# Reading a nanobody interface on TacpC, one design at a time

The target is TacpC protein from Gammaproteobacteria, and the binder is a nanobody. Residues are counted sequentially along each chain.

Target sequence: MNTVANIERSQVQRVVFDCIRQVIPTLQDHTFKQGESLAALGVNSMERVEVIVDILAALSLRMPMTETMPATNIDELIGLLHDRLNCS

Starting binder sequence: QVKLQESGGGLVQPGGSLRLSCASSVPVTSFLTMGWYRQAPGKQRELVAGILINDNTNYADSVKGRFTISRDDAKNTVFLQMNSLTTEDTAVYYCNALLVTDPSSVLYWGQGTQVTVSS

Predicted complex (target, then binder):
Amino acid sequence: MNTVANIERSQVQRVVFDCIRQVIPTLQDHTFKQGESLAALGVNSMERVEVIVDILAALSLRMPMTETMPATNIDELIGLLHDRLNCS
Amino acid sequence: QVKLQESGGGLVQPGGSLRLSCASSVPVTSFLTMGWYRQAPGKQRELVAGILINDNTNYADSVKGRFTISRDDAKNTVFLQMNSLTTEDTAVYYCNALLVTDPSSVLYWGQGTQVTVSS
Repeated sequence: MNTVANIERSQVQRVVFDCIRQVIPTLQDHTFKQGESLAALGVNSMERVEVIVDILAALSLRMPMTETMPATNIDELIGLLHDRLNCS
Repeated sequence: QVKLQESGGGLVQPGGSLRLSCASSVPVTSFLTMGWYRQAPGKQRELVAGILINDNTNYADSVKGRFTISRDDAKNTVFLQMNSLTTEDTAVYYCNALLVTDPSSVLYWGQGTQVTVSS
């Protein structure tokens, strides 16, 4: 039985956090906590779009931006992306 | 340091085929994702095709059925087979790769290779 490599949630998390830090340098040393949202961290809607565009590019993931709107916080965004990456 | 080198671009007639190669200085199995992007004059860079470490692939609608991305672990190379080319496929094509390590991730880009489809 051949096993395909699994994409771990922690790998997606690192990509997401790195993209946030790259777009919003004031968060470079921020420790992200469970349940935090970009809005609560002071990230405006233009910056959020830029973050998501960078994440999707880094992951080579083609999906409409509108499909990320249900994520109300960073953890939910990570989960949504992780699910999409592992969906065949 | 990770280096990506594209090759295989050139001039081709409509309906023709090209195969792009992206050679990596490290094993291609080290990357979470590898992908091909293109940028035509006056347009934004767009994803053409991506391949994940779990072999899942993604394609732009405009190339689906005509282009195939593949990974050859023995050659440390990712390929883009491009068939049924049209003038709309004319662009600079870039390879990229995402390395995810603890504690960071790094996105590497190649220098690009020109593909020109012209009669």

Every structure and every outcome below is computed, not measured: the effects on binding are believable, but they remain predictions.

## 1. Y59→W with P103→D

What happens when Y59, at the end of CDR2, becomes tryptophan while P103, in CDR3, becomes aspartate? The pair is predicted to be helpful, and this design becomes the running best.

In the starting design, the binder's Y59 only grazes the target's R62, and P103 sits lightly beside the target's R14 and D18. After the replacements, the backbone of W59 hydrogen-bonds to R62. D103 still touches R14 only lightly, but the backbone of its neighbor D102 now hydrogen-bonds to R14. The larger aromatic surface of tryptophan may suit the edge of the interface near R62, though the two replacements arrive together and their effects cannot be separated.

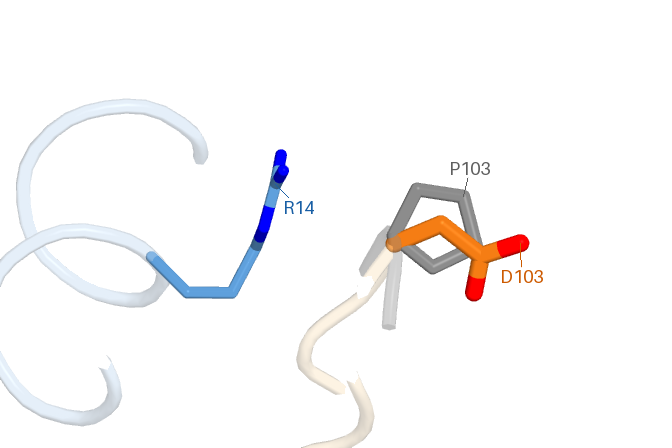
Close-up of P103→D near the target's R14, with the old side chain in gray, the new one in orange and target residues in blue. Each close-up shows one of several predicted models, with close polar atoms joined by dashes; only those that persist from model to model count as bonds in the text.

## 2. L52→T with D103→Y

Can the binder trade a greasy CDR2 residue, L52, for threonine while D103 in CDR3 turns into tyrosine? Predicted affinity rises by a large margin, and the design is carried forward as the running best.

L52 packs against the target's I7 and L85; T52 keeps I7 and gives up L85. Y103, like D103 before it, stays at the fringe of R14. The larger changes are in the binder's neighboring residues. The side chain of T33 switches its hydrogen bond from the backbone of A58 to that of L59, N56 gains one to the backbone of N86, and N58 gains one to the backbone of R62. N54 loses its bond to the backbone of L85. A smaller side chain at 52 may let these polar neighbors settle better, but Y103 could share the credit.

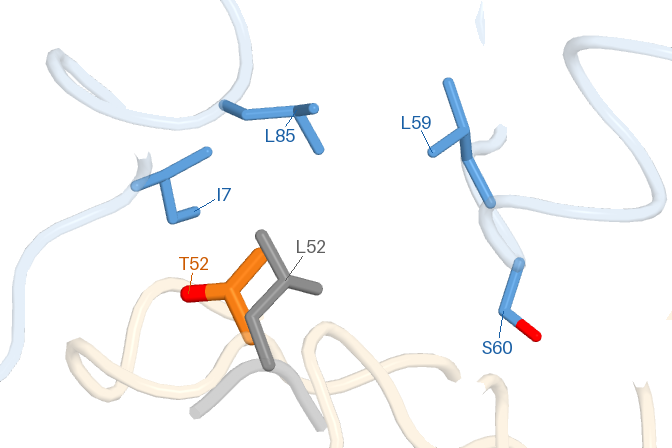
Close-up of L52→T with the target's I7, L59, S60 and L85.

## 3. W59→Y with Y103→P

What if both aromatic positions go back to their original residues, tyrosine at 59 and proline at 103, while T52 stays? The calculation disfavors this design, which is expected to be a weaker binder, so the running best keeps W59 and Y103.

Contacts alone would not foretell this. Tryptophan and tyrosine at 59 both merely brush the target's R62, and P103 even gains a backbone hydrogen bond to R14 that Y103 lacks here. What the two replacements share is a loss of aromatic surface at the rim of the interface, and that is a plausible reason for the drop. Which position matters more remains open.

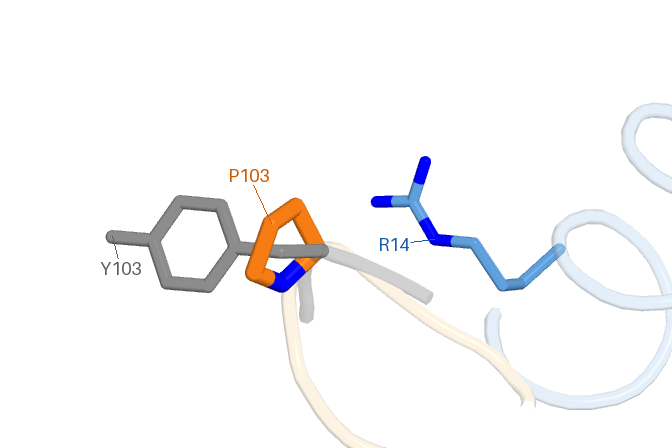
Close-up of Y103→P beside the target's R14.

## 4. T52→A with S104→R

How does the binder fare when T52 in CDR2 shrinks to alanine and S104 in CDR3 grows into arginine? Predicted affinity is higher, and the design takes over as the running best.

T52 packs on the target's I7, whereas A52 only skims it. S104 and R104 both lie loosely near R14 and D18. Elsewhere, the side chain of N54 recovers its hydrogen bond to the backbone of L85, and the backbone of Y103 now bonds to R14. One possible benefit is the positive charge of R104 close to the negative charge of D18. The change at 52 may contribute just as much, since nothing here tests either replacement alone.

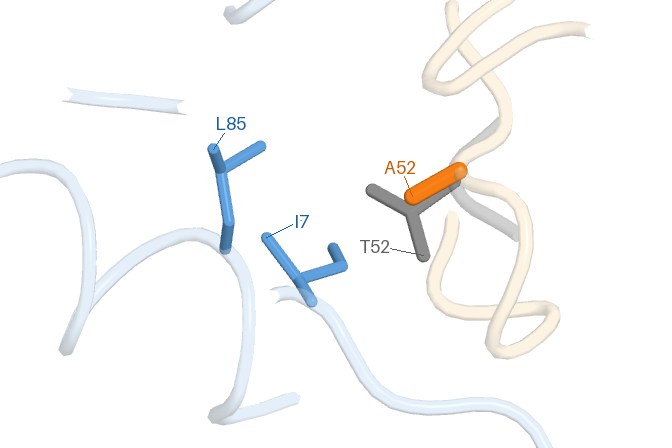
Close-up of T52→A with the target's I7 and L85.

## 5. G35→T with D102→E

Does a side chain fit at G35, at the end of CDR1, when D102 in CDR3 is also lengthened to glutamate? The pair is predicted to be very harmful, and the running best is unchanged.

G35 lies lightly against the target's S60. T35 forms a hydrogen bond with S60, which looks like a gain, but the surrounding contacts suffer: T33 loses its bond to the backbone of L59, and Y37 loses both its hydrogen bond to S60 and its packing there. E102 keeps the backbone hydrogen bond to R14 that D102 makes. The likelier problem is therefore the added bulk at 35, which may crowd the binder residues around S60.

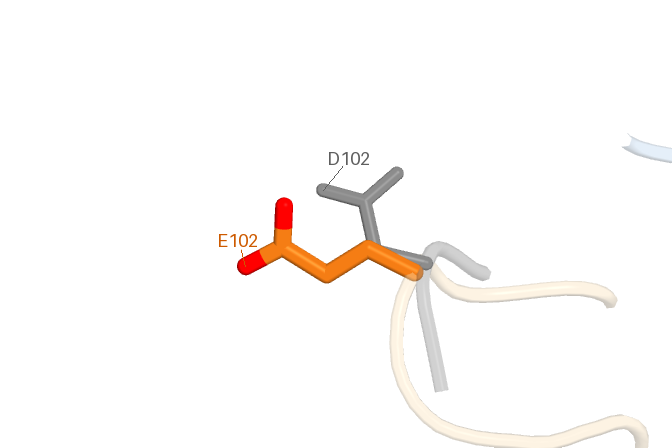
Close-up of D102→E, with no target residue close enough to be drawn.

## 6. A52→L with S105→R

Can CDR2 take a large hydrophobic residue at 52 again, this time with S105 in CDR3 replaced by arginine? This design is expected to be a far weaker binder, and the running best stays in place.

Before the change, A52 is only loosely in contact with the target's I7. S105 does much more: it packs on V15 and hydrogen-bonds to D18 through both its backbone and its side chain. With the two replacements, the model no longer settles on a reliable placement for the binder, so the new contacts cannot be read. Swapping a small, neutral serine for a long, charged arginine in such a close contact is a reasonable suspect, but L52 could also be at fault.

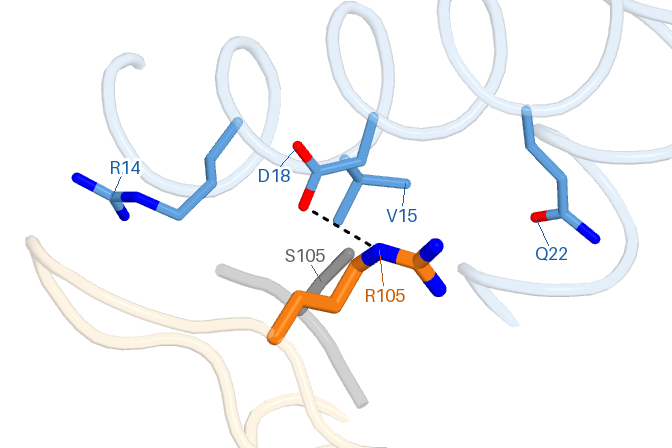
Close-up of S105→R with the target's R14, V15, D18 and Q22.

## 7. G50→K with Y103→F

What follows when G50, at the start of CDR2, gains lysine's long side chain and Y103 loses its hydroxyl to become phenylalanine? Predicted affinity falls steeply, and neither replacement is kept.

G50 barely meets the target's S60, while K50 packs against it. That new contact comes with several losses. T33 no longer hydrogen-bonds to the backbone of L59, Y37 stops packing on S60, and L47 stops packing on L61. F103 also lacks the backbone bond to R14 that Y103 makes. A long side chain where there was none probably disturbs this tightly shared patch, although F103 may add to the cost.

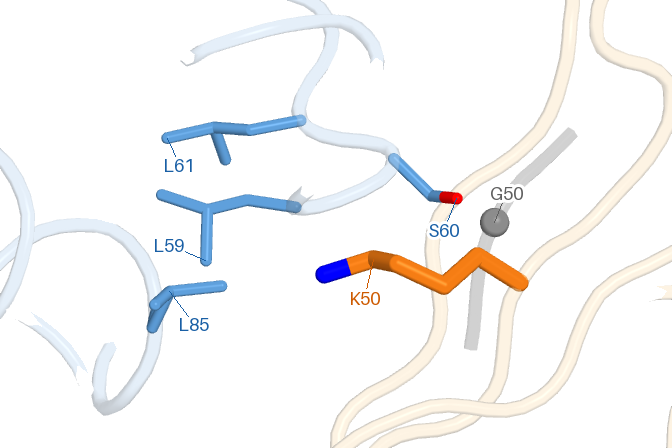
Close-up of G50→K with the target's L59, S60, L61 and L85.

## 8. D55→Q with N58→Y

Is tyrosine a good substitute for N58 in CDR2, with D55 in the same loop changed to glutamine? The calculation strongly disfavors the pair, and the running best holds.

Position 55 has no steady contact with the target in either version, so the contacts say little about it. N58 is busier: its side chain hydrogen-bonds to the backbones of S60 and R62, and it packs on L61. Y58 still packs on L61, adds L85 and bonds to the backbone of L85, but both original hydrogen bonds are gone. Y37 also loses its packing on S60. Extra aromatic surface apparently does not make up for the compact, polar asparagine.

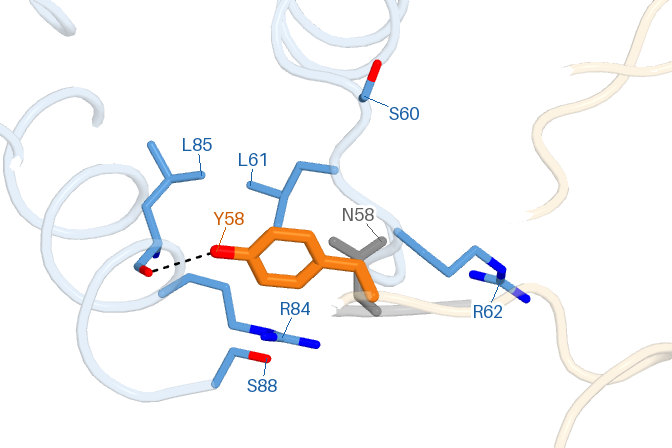
Close-up of N58→Y with the target's S60, L61, R62, R84, L85 and S88.

## 9. T33→L with N96→H

What does the interface do when T33 in CDR1 becomes leucine and N96 in CDR3 becomes histidine? The result is predicted to be severely harmful, and the running best does not move.

T33 both packs on the target's L59 and hydrogen-bonds to its backbone. L33 keeps the packing but cannot make the bond, because its side chain has no polar group. H96 preserves the hydrogen bond that N96 makes to S60. Farther off, Y37 loses its bond to S60 and its packing there, and L47 loses L61, while N56 gains a bond to the backbone of C87. The missing polar group at 33 is the clearest candidate for the damage, with histidine's share unknown.

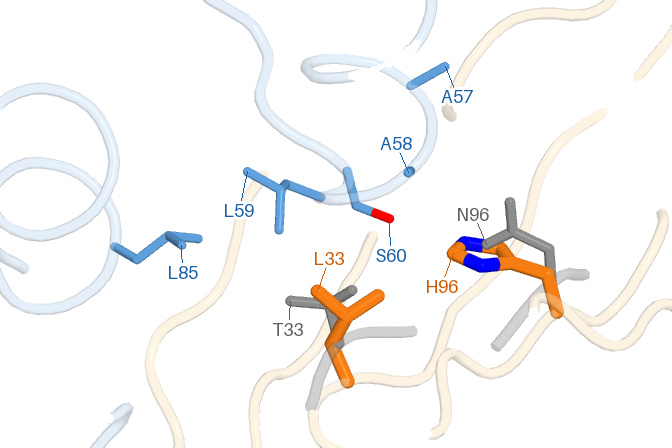
Close-up of T33→L and N96→H with the target's A57, A58, L59, S60 and L85.

## 10. A52→G with T101→E

If A52 is trimmed to glycine and T101 in CDR3 becomes glutamate, does the balance shift? The two replacements together are predicted to be harmless, with affinity about level, and the running best is retained.

Glycine at 52 touches the target's I7 as faintly as alanine does, and E101 stays at the margin of R14 just as T101 does. Yet other contacts disappear: I53 no longer packs on I7, the backbone of Y103 no longer bonds to R14, and S105 no longer packs on V15. The contacts do not show why these losses cost so little. The negative charge of E101 near the positive R14 might offer some compensation.

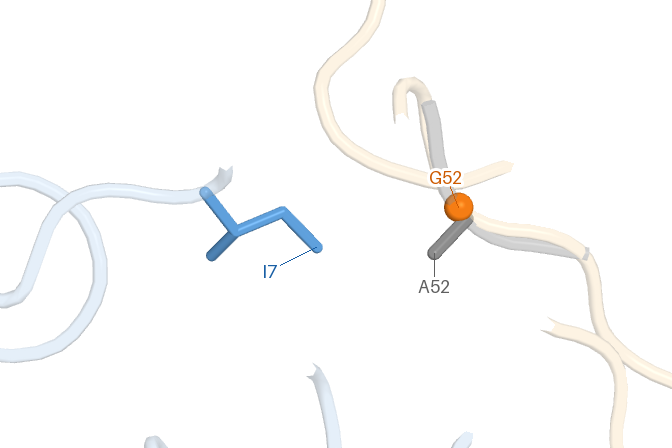
Close-up of A52→G with the target's I7.

## 11. I53→G with D55→Y

How much does the side chain of I53, in CDR2, contribute when it is removed and D55 becomes tyrosine? Predicted affinity is lower, and the running best remains as it is.

I53 packs on the target's A5 and I7. G53 leaves only a faint contact with I7, and N56 also stops packing on S88. L98 gains packing on V15, which evidently does not restore the balance. Y55, like D55, finds no lasting contact with the target. Loss of the hydrophobic side chain at 53 is the simplest reading, since A5 and I7 are themselves nonpolar.

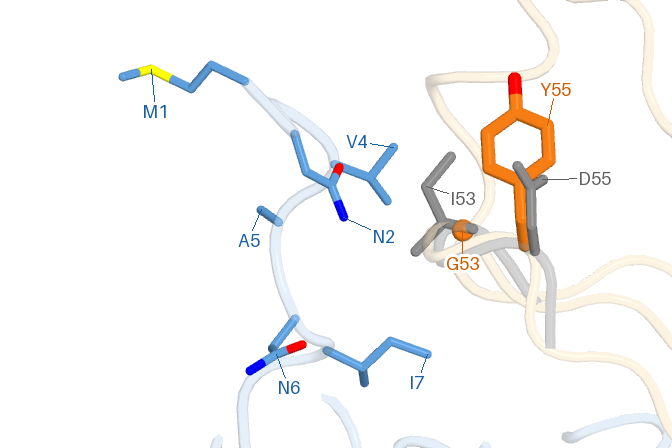
Close-up of I53→G and D55→Y with the target's M1, N2, V4, A5, N6 and I7.

## 12. N56→L with V100→Y

Can N56 in CDR2 become leucine while V100 in CDR3 expands to tyrosine? This design is expected to be a much weaker binder, and the running best survives.

The side chain of N56 hydrogen-bonds to the target backbone at L85 and N86, and it packs on S88. V100 packs on Q11 and R14. Once both are replaced, the modelled position of the binder is too uncertain to interpret. Leucine cannot make the hydrogen bonds that asparagine makes, which probably hurts, but the larger residue at 100 is not cleared of blame.

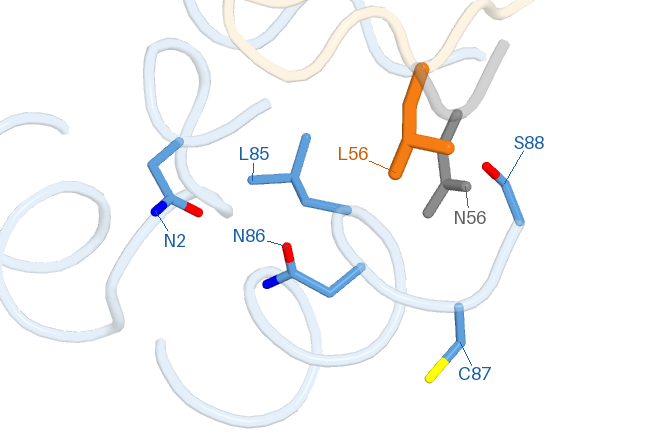
Close-up of N56→L with the target's N2, L85, N86, C87 and S88.

## 13. I53→F with N58→E

Would a larger hydrophobic residue at 53 and a negative charge at 58, both in CDR2, serve the binder? Together they are predicted to be deeply harmful, and the running best stands.

F53 still packs on the target's A5 but loses I7. E58 gains a salt bridge with R84, keeps its hydrogen bond to the backbone of R62 and still packs on L61, but gives up the bond to the backbone of S60. More contacts with that region vanish too: T33 loses the backbone of L59, Y37 its packing on S60, and N96 its bond to S60. The new charge pairing may simply be worth less than the polar contacts that are lost.

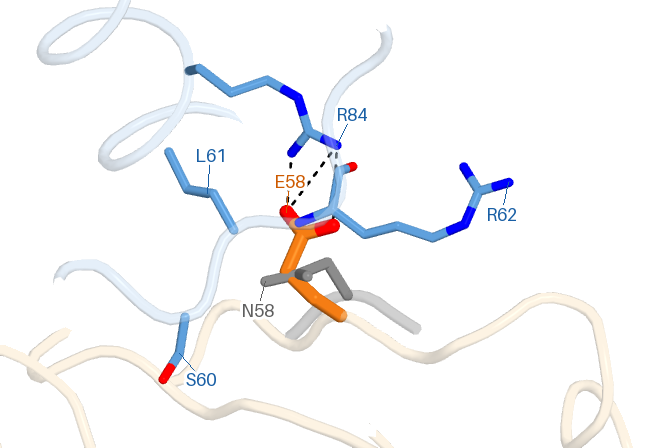
Close-up of N58→E with the target's S60, L61, R62 and R84.

## 14. G35→A with Y103→F

Is alanine, the smallest possible step up from glycine, acceptable at 35 when Y103 is also phenylalanine? The design is disfavored by the calculation, and the running best is not replaced.

A35 touches the target's S60 as lightly as G35 does, and F103 keeps the backbone hydrogen bond to R14. The losses lie nearby: Y37 no longer packs on S60, and neither L47 nor N58 packs on L61. Even one extra methyl group at 35 may be more than this spot easily accepts, though a contribution from F103 cannot be excluded.

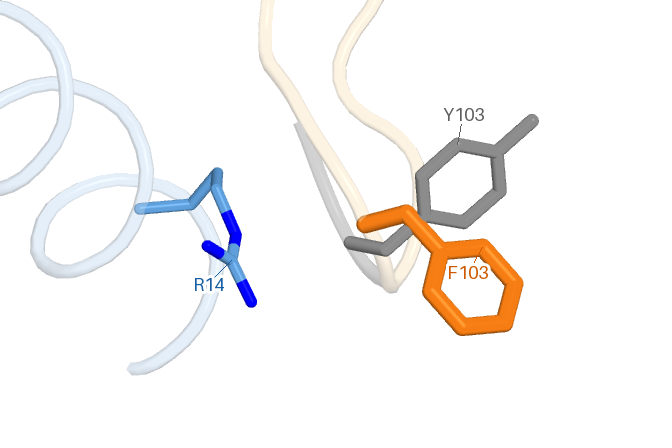
Close-up of Y103→F beside the target's R14.

## 15. L98→Y with S105→D

What if two CDR3 residues change at once, L98 to tyrosine and S105 to aspartate? Predicted affinity drops sharply, and the running best is left untouched.

L98 packs on the target's L59, while S105 packs on V15 and hydrogen-bonds to D18 through backbone and side chain. With both replaced, the calculation gives no dependable arrangement of the complex. Aspartate at 105 would bring a second negative charge up to D18, and that repulsion is a likely part of the trouble. The role of Y98 stays unresolved.

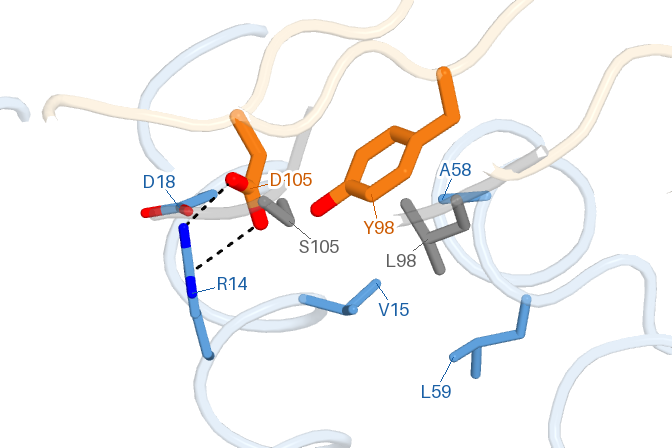
Close-up of S105→D and L98→Y with the target's R14, V15, D18, A58 and L59.

## 16. G35→L with D55→F

Could a hydrophobic side chain at 35 work where others are tried, with phenylalanine now at 55? This pair is expected to be a far weaker binder, so G35 and D55 both stay.

L35 packs on the target's S60, and T33 and N58 pack there as well. T33 also moves its hydrogen bond from the backbone of L59 to that of A58. In exchange, Y37 loses its bonds to the backbone of A57 and to S60. F55 has no steady target contact. The bulk of leucine at 35 probably pushes the surrounding contacts out of their favored arrangement.

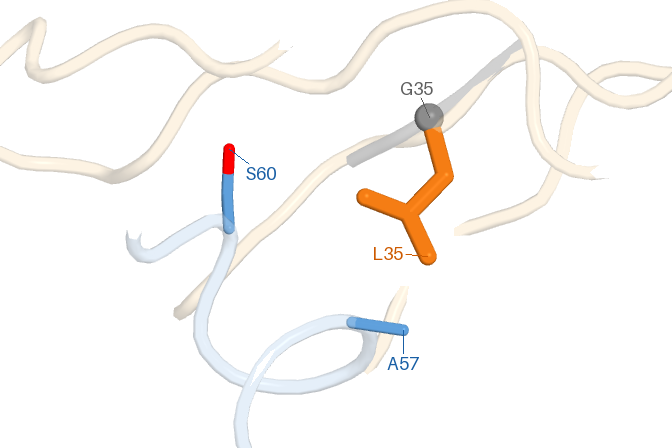
Close-up of G35→L with the target's A57 and S60, the old binder laid onto the new pose.

## 17. M34→Q with Y103→K

Do a polar residue at M34 in CDR1 and a positive charge at Y103 in CDR3 alter the outcome? Predicted affinity is essentially unchanged, and the running best keeps its place.

Q34 brushes the target's S60 much as M34 does. K103 stays near R14 but loses the backbone hydrogen bond that Y103 makes. Two positive charges close together would not be expected to help, so the contacts leave the even result unexplained. Position 103 may simply sit far enough toward the edge to tolerate some variety.

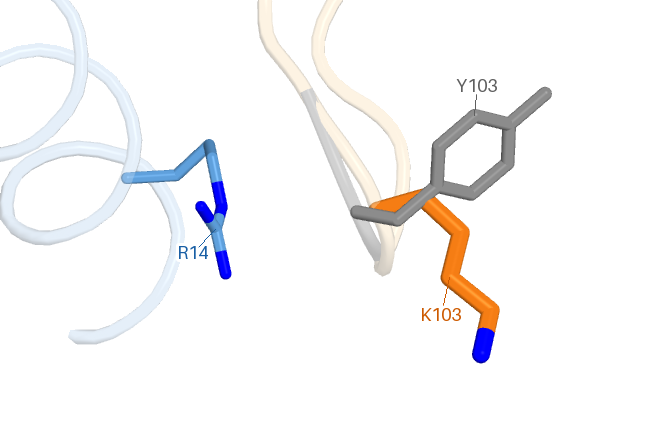
Close-up of Y103→K beside the target's R14.

## The best design overall

The best design is the one reached with T52→A and S104→R. It differs from the starting binder by L52→A, Y59→W, P103→Y and S104→R, and it is predicted to bind far more strongly.

Final binder sequence: QVKLQESGGGLVQPGGSLRLSCASSVPVTSFLTMGWYRQAPGKQRELVAGIAINDNTNWADSVKGRFTISRDDAKNTVFLQMNSLTTEDTAVYYCNALLVTDYRSVLYWGQGTQVTVSS

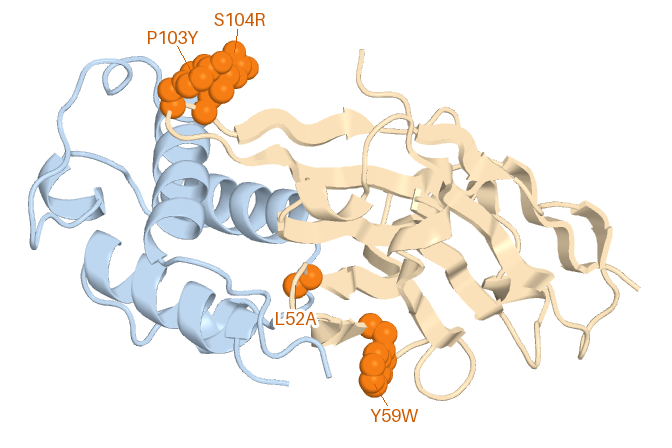
The whole final complex, with the target in pale blue, the binder in pale orange and the side chains that differ from the start as orange spheres.

## What this target wants from a binder

Every design here changes two positions at once, so these lessons describe what the predictions favor, not proven effects of single residues.

Around the target's L59 to R62, the predictions favor compact polar side chains that reach the backbone. T33 and N58 do this, and designs with leucine at 33, or tyrosine or glutamate at 58, all fare much worse. Y37, L47 and N96 support the same patch. G35 and G50 are best left bare: threonine, alanine and leucine at 35, and lysine at 50, all appear in weaker designs.

Along L85 to S88, N54 and N56 supply hydrogen bonds, and leucine at 56 is a poor prospect. Next to A5 and I7, isoleucine suits position 53 better than glycine or phenylalanine. Position 52 seems to prefer something small, with alanine and glycine about equal in the pairs tried.

On the R14, V15 and D18 side, a small neutral serine at 105 is favored, and both charged replacements coincide with large losses. V100 and L98 add hydrophobic packing, and the designs that enlarge them to tyrosine do badly. R104 may help through its charge near D18. Tryptophan at 59 looks favorable, while 103 appears more forgiving: tyrosine serves well, lysine is tolerated in its pair, and proline is less promising.

Above all, the predictions warn against bulk beside S60, charge at 105, and giving up asparagine or threonine where the target's backbone offers hydrogen bonds.